Side-chain replacements in a minibinder against a carrier domain

A lone tyrosine marked the binding site, sitting on a helix among aliphatic and acidic side chains. The target was a carrier domain-containing protein from the PVC group, possibly one domain of it, and the binder was a 93-residue minibinder. All structures and binding effects described here were computed, not measured.

Target sequence: MTQQEIIEKLRTMMRKSSQAQVNWDSVNADSAIASLGFDSLSILDLVYDIQQEFGFEFEAEELVGVKTVGQLATFLEKKQK

Starting binder: SSAEERERARILRSARKFRFALRLYLYYKRKEARGEADDEDREIIAKYFRFFRRNRNGMIRLKRALRRGISGADREAYRAAIDMLDRILEIIQ

Here is the predicted structure of the unmutated complex.
């Protein structure tokens, strides 16, 4: 999958999980994950969903420092290789 | 049965969530021990500690369910989950 395809998948997954009022059509690579309604606890459910959807196993601390949708997509893109 | 499969999935999802929280908690605790934690890091540590305390009885029930469900194929995964939950319960004692 390309980074753009991963971003589209992430947007769909985040929309389903988030309680926040977000204009999901405007979400892009520069969007901060925290601004989309994911705090340190709700991110745990998102991480689980990512692992199930993409079929990758990784530990949650590998995502420390990942703050934007684009950074997350880049991380996932590298895992698929 | 389908009900047993749904229960197994619920147990494993819950155990995985506690594992993620423990791994992040320990990451930030190690950062704190090195003197490298900022205020945001300390708040994350506190948030996970409160999450663990809030879920103490839930983790005890989860351990019990894991012990009942131990079978050949899942045995090592379930044992690892129990050990992980014991680690959390020790932290908040």
């Amino acid at each position: 999958m390309t980074q753009q395809e991963i971003i589209e998948k992430l947007r769909t997954m985040m929309r389903k999980s988030s309680q926040a009022q977000v204009n999901w059509d405007s979400v892009n690579a520069d969007s901060a994950i925290a601004s989309l309604g994911f705090d340190s606890l709700s991110i745990l459910d998102l991480v689980y969903d990512i692992q199930q959807e993409f079929g990758f196993e990784f530990e949650a601390e590998e995502l420390v420092g990942v703050k934007t949708v684009g950074q997350l997509a880049t991380f996932l893109e590298k895992k698929q290789k | 049965s389908s009900a047993e499969e749904r229960e197994r999935a619920r147990i494993l999802r819950s155990a995985r969530k506690f594992r993620f929280a423990l791994r992040l908690y320990l990451y930030y605790k190690r950062k704190e021990a090195r003197g490298e934690a900022d205020d945001e890091d300390r708040e994350i540590i506190a948030k996970y500690f409160r999450f663990f305390r809030r879920n103490r009885n839930g983790m005890i029930r989860l351990k019990r369910a894991l012990r009942r469900g131990i079978s050949g194929a899942d045995r090592e995964a379930y044992r690892a989950a129990i050990d992980m939950l014991d680690r959390i319960l020790e932290i908040i004692q």

Binder helix 1 ran past the target's D45, Y48 and A60, while helix 2 met its D39, S40 and L41. Each variant was compared with the parent sequence, meaning the best design up to that point.

F20R was predicted to diminish binding sharply. The binder's F20, on helix 1, had rested against target V47, Y48, Q51 and A60, whereas the arginine variant could not be placed reliably. A charge was probably poorly tolerated on this largely nonpolar patch.

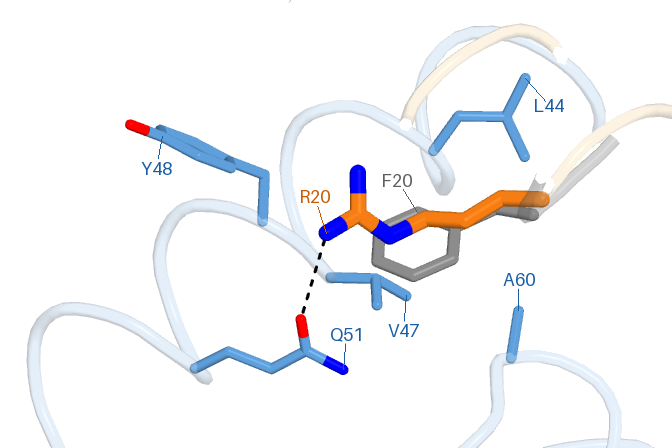
F20R near target V47, Y48 and A60, with the old side chain gray, the new one orange and target residues blue. Here and below, any dashes link polar atoms that lie close in one sampled model; the text counts only contacts that most of the models share.

With R16L+R19P+Y48F, predicted affinity decreased. Binder L16 added contact with target V47, but P19 lost the salt bridge to target E59. On helix 2, F48 lacked the hydroxyl that had hydrogen-bonded to the target's S40 backbone. Proline may also have strained helix 1, though no single cause was isolated.

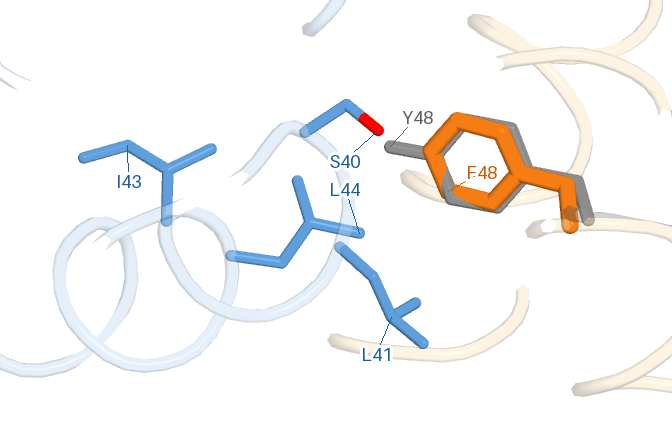
The binder's Y48F beside target S40, L41 and L44.

I45V left predicted affinity essentially unchanged. Neither side chain at this helix 2 position held a steady contact with the target.

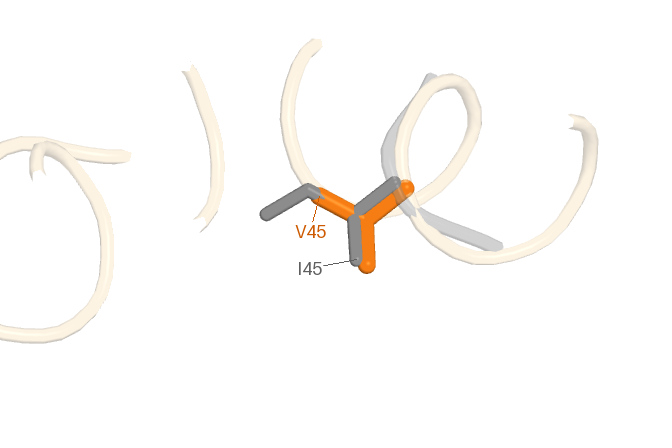
I45V, with no target residue close enough to draw.

The modelled interface deteriorated badly with F20Y+A21I+L24V, and no dependable binding geometry emerged. On helix 1, A21 had grazed target L44, and L24 had lain against target A60 and E61. The added hydroxyl or the two beta-branched side chains might have spoiled the fit.

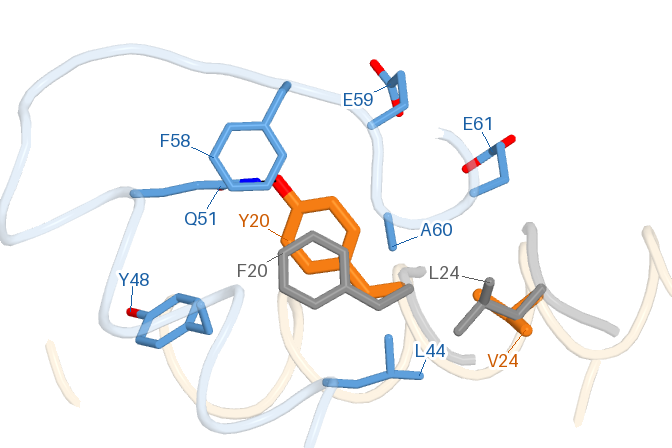
F20Y and L24V near target L44, Y48, A60 and E61.

R23K made little difference to predicted binding. The helix 1 arginine had formed salt bridges with target E59 and E61, which lysine only brushed. Those pairs therefore seemed dispensable, although a shift in binder F20's packing may have compensated.

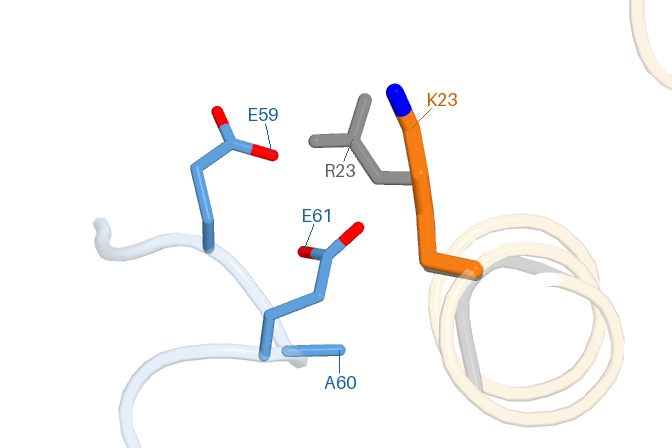
R23K beside target E59, A60 and E61.

R13D was expected to hurt. From helix 1, R13 had paired with target D45 and D49 and leaned on target Y48. Aspartate kept none of these contacts, and its negative charge presumably suited that acidic surface poorly.

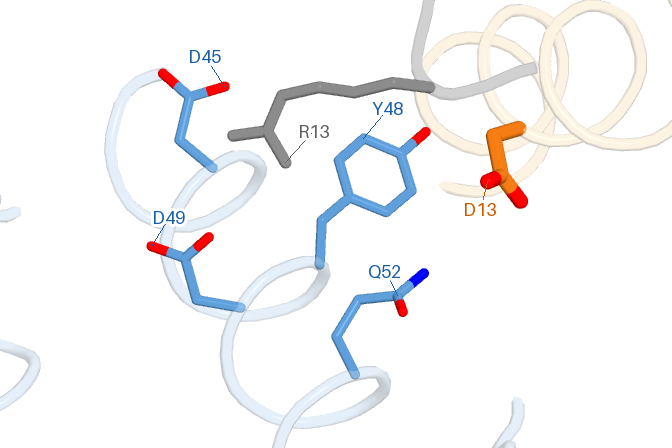
R13D near target D45, Y48 and D49.

For R23Q, the modelled interaction was about as strong as before. Glutamine exchanged the salt bridges for hydrogen bonds to target E59 and the A60 backbone, while binder R30 picked up target E61. A charge at position 23 appeared optional.

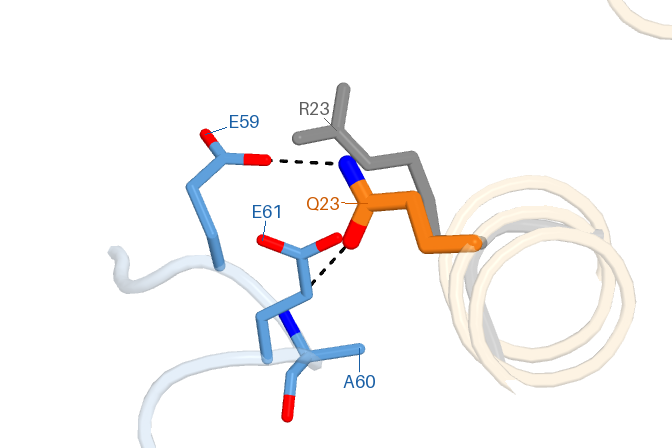
R23Q alongside target E59, A60 and E61.

R16M+R23H+Y48Q brought a large decrease in predicted affinity, with no trustworthy complex to inspect. The binder's Y48 had covered target S40, L41 and L44, so losing its ring was a plausible cause, but the other replacements could not be excluded.

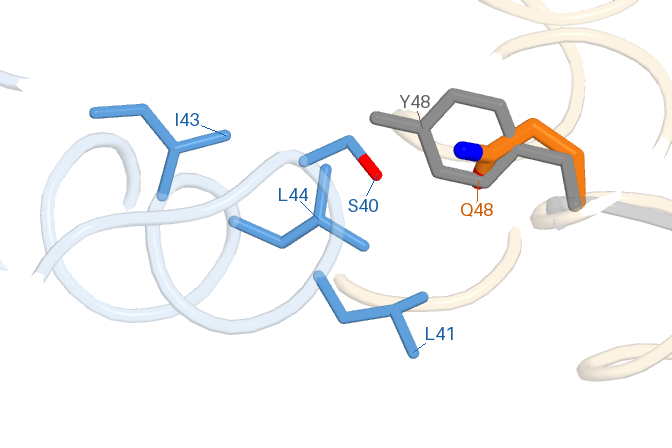
The binder's Y48Q, laid onto the parent's pose, near target S40, L41 and L44.

Under F20R+A21G+K47R, the modelled interaction got far weaker, and the binder's placement was uncertain. F20R alone had done the same, so little could be learned about glycine in helix 1 or about arginine replacing the helix 2 lysine that paired with target D39.

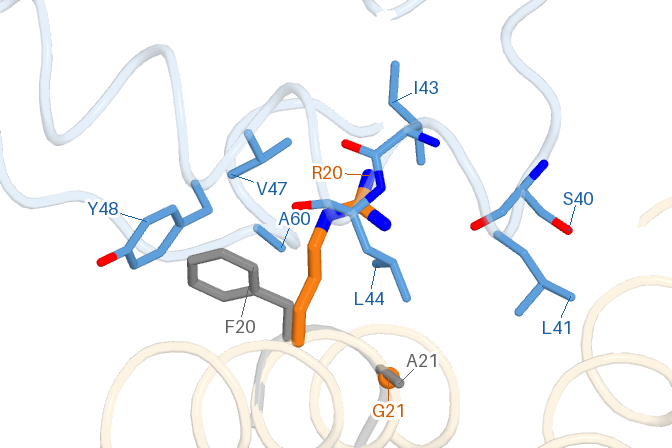
F20R and A21G, laid onto the parent's pose, near target L44, V47 and Y48.

R16F was predicted to boost binding. Arginine had touched only target Y48, while phenylalanine spread across target V47, Y48 and Q51, and binder F20 shifted toward target L44. The broad ring likely covered this part of the target helix better. This variant became the parent sequence.

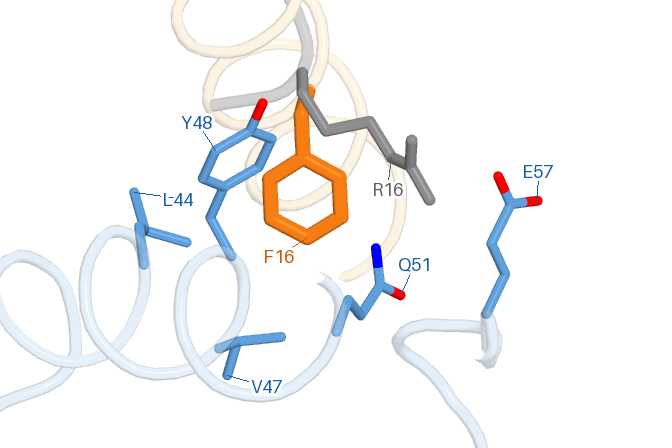
R16F beside target V47, Y48 and Q51.

With K47Y, the modelled interface deteriorated severely. The binder's K47 had formed a salt bridge with target D39 and packed against target L41. Tyrosine met only target S40, and the binder's Y48 also lost its hold on L41. Both the missing charge and the ring's bulk may have mattered.

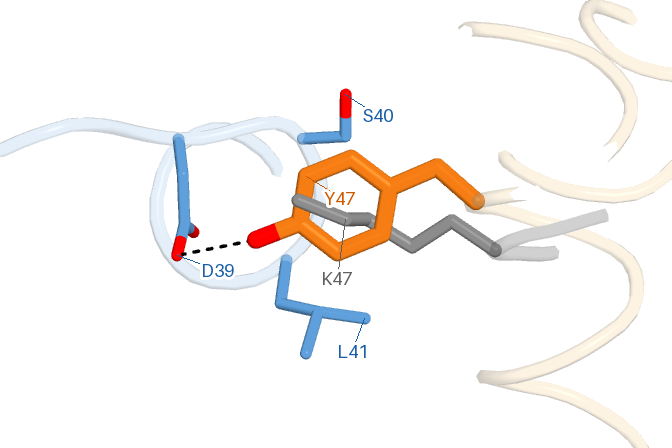
K47Y near target D39, S40 and L41.

F16L+F20I+R23W decreased predicted affinity. Binder L16 kept target Y48 but lost V47 and Q51, I20 no longer reached target V47 or F58, and W23 lay on target A60 and E61 without salt bridges. Reduced coverage at position 16 was a reasonable suspect, though untested alone.

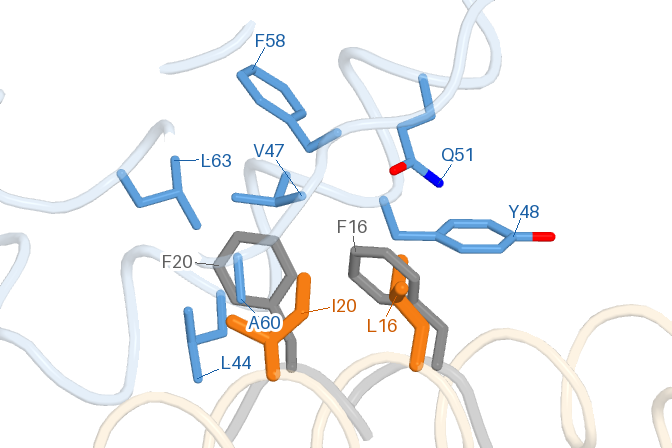
F20I and F16L near target L44, V47, Y48 and L63.

The modelled interaction got weaker with K17E. This helix 1 residue still touched target L44, but the salt bridge to target D45 gave way to two neighboring negative charges, which probably repelled each other.

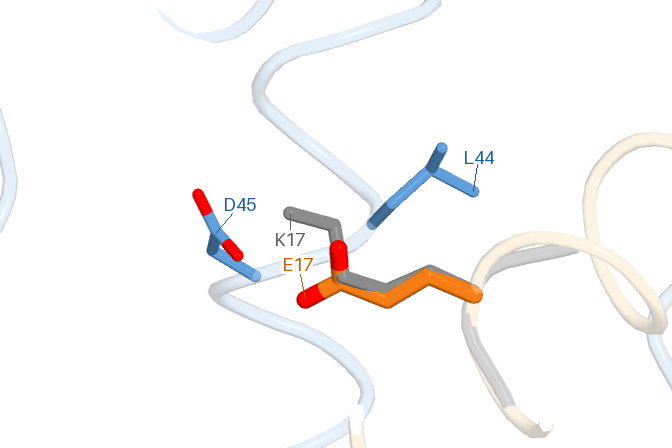
K17E next to target L44 and D45.

With L12Q+R19K+F20M, the modelled interface improved. Binder position 12 still only skimmed target Y48, and K19 gave up the salt bridge to target E59. M20 retained target L44, A60 and L63 but left V47 and F58. Elsewhere, binder K17, R23 and I44 gained contact with target L41, A60 and S40, respectively. Flexible methionine may have let the helices settle closer, but no replacement could be credited individually. All three were carried into the parent sequence.

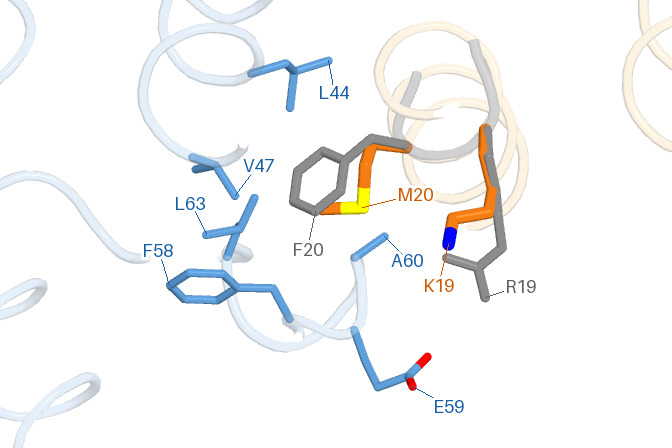
F20M and R19K near target L44, E59, A60 and L63.

F51Q was predicted to diminish binding. On helix 2, glutamine kept phenylalanine's contact with target L41 and added a hydrogen bond to target D39, but binder K47 lost its salt bridge to that aspartate. The new bond apparently did not repay the lost ring and charge pair.

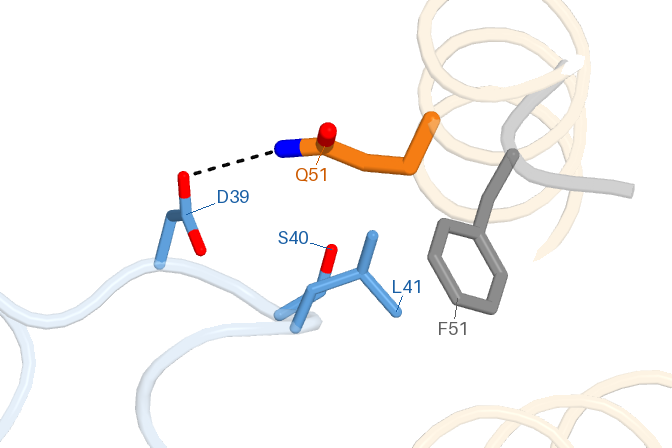
The binder's F51Q beside target D39, S40 and L41.

Predicted affinity fell with A21L+Y28L+K47L. Binder L21 reached target L41 and L44, while binder K17 lost both, and L28 dropped a faint contact with target V64. Binder L47 still touched L41 but could not pair with target D39. That loss echoed K47Y and F51Q, although crowding by L21 could also have contributed.

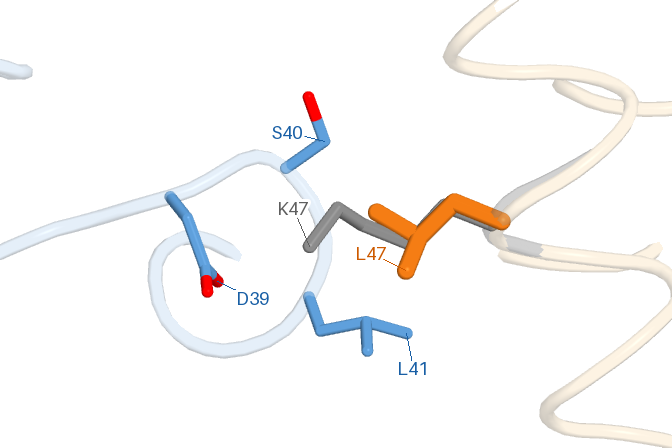
K47L near target D39, S40 and L41.

R8I+R10A+R23Q had no appreciable effect on the modelled interaction. Binder positions 8 and 10, on helix 1, made no lasting target contact before or after. Q23 stayed against target A60 without the E59 salt bridge, which again looked expendable. The parent sequence was retained.

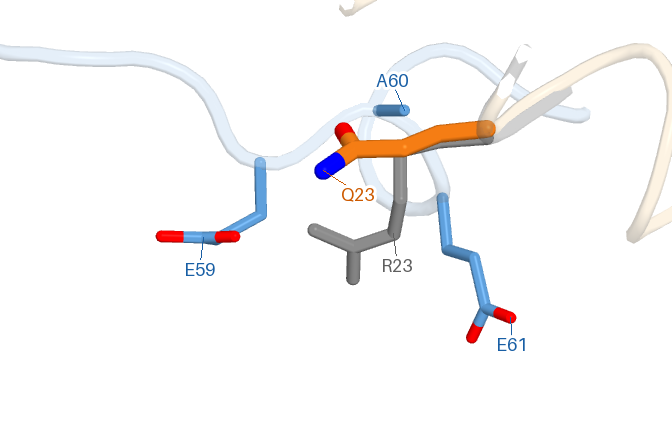
R23Q near target E59, A60 and E61.

The best design overall carried L12Q+R16F+R19K+F20M. Its predicted binding was far stronger than that of the starting design, and its interface was modelled with confidence.

Final binder: SSAEERERARIQRSAFKFKMALRLYLYYKRKEARGEADDEDREIIAKYFRFFRRNRNGMIRLKRALRRGISGADREAYRAAIDMLDRILEIIQ

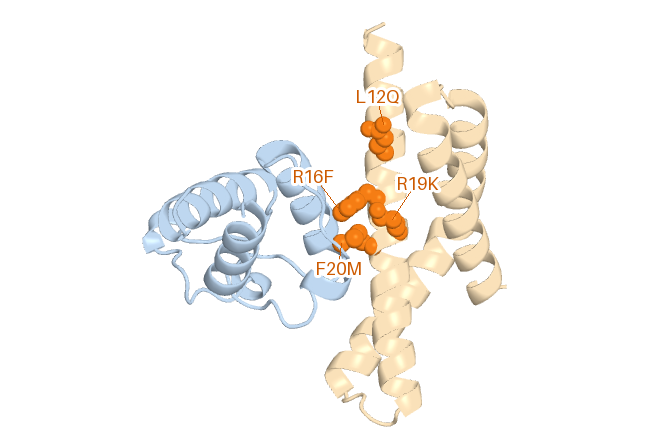
The final complex, with the target pale blue, the binder pale orange and side chains that differ from the start as orange spheres.

Overall, the predictions favored a nonpolar center flanked by positive charges. On helix 1, that meant phenylalanine at position 16 over target V47, Y48 and Q51, and a hydrophobic residue at 20, methionine in the best design, against target L44, A60 and L63. Binder R13 and K17 complemented target D45, with R13 also reaching D49. On helix 2, the models preferred K47 paired with target D39 and F51 against target L41. The binder's Y48, hydrogen-bonded to the target's S40 backbone, also looked worth keeping, though it was never replaced alone. Position 23 accepted lysine or glutamine, and positions 8, 10 and 45 tolerated the changes tried. The predictions argued against arginine at 20, acidic residues at 13 or 17, glutamine at 51, and changes that broke the salt bridge to target D39.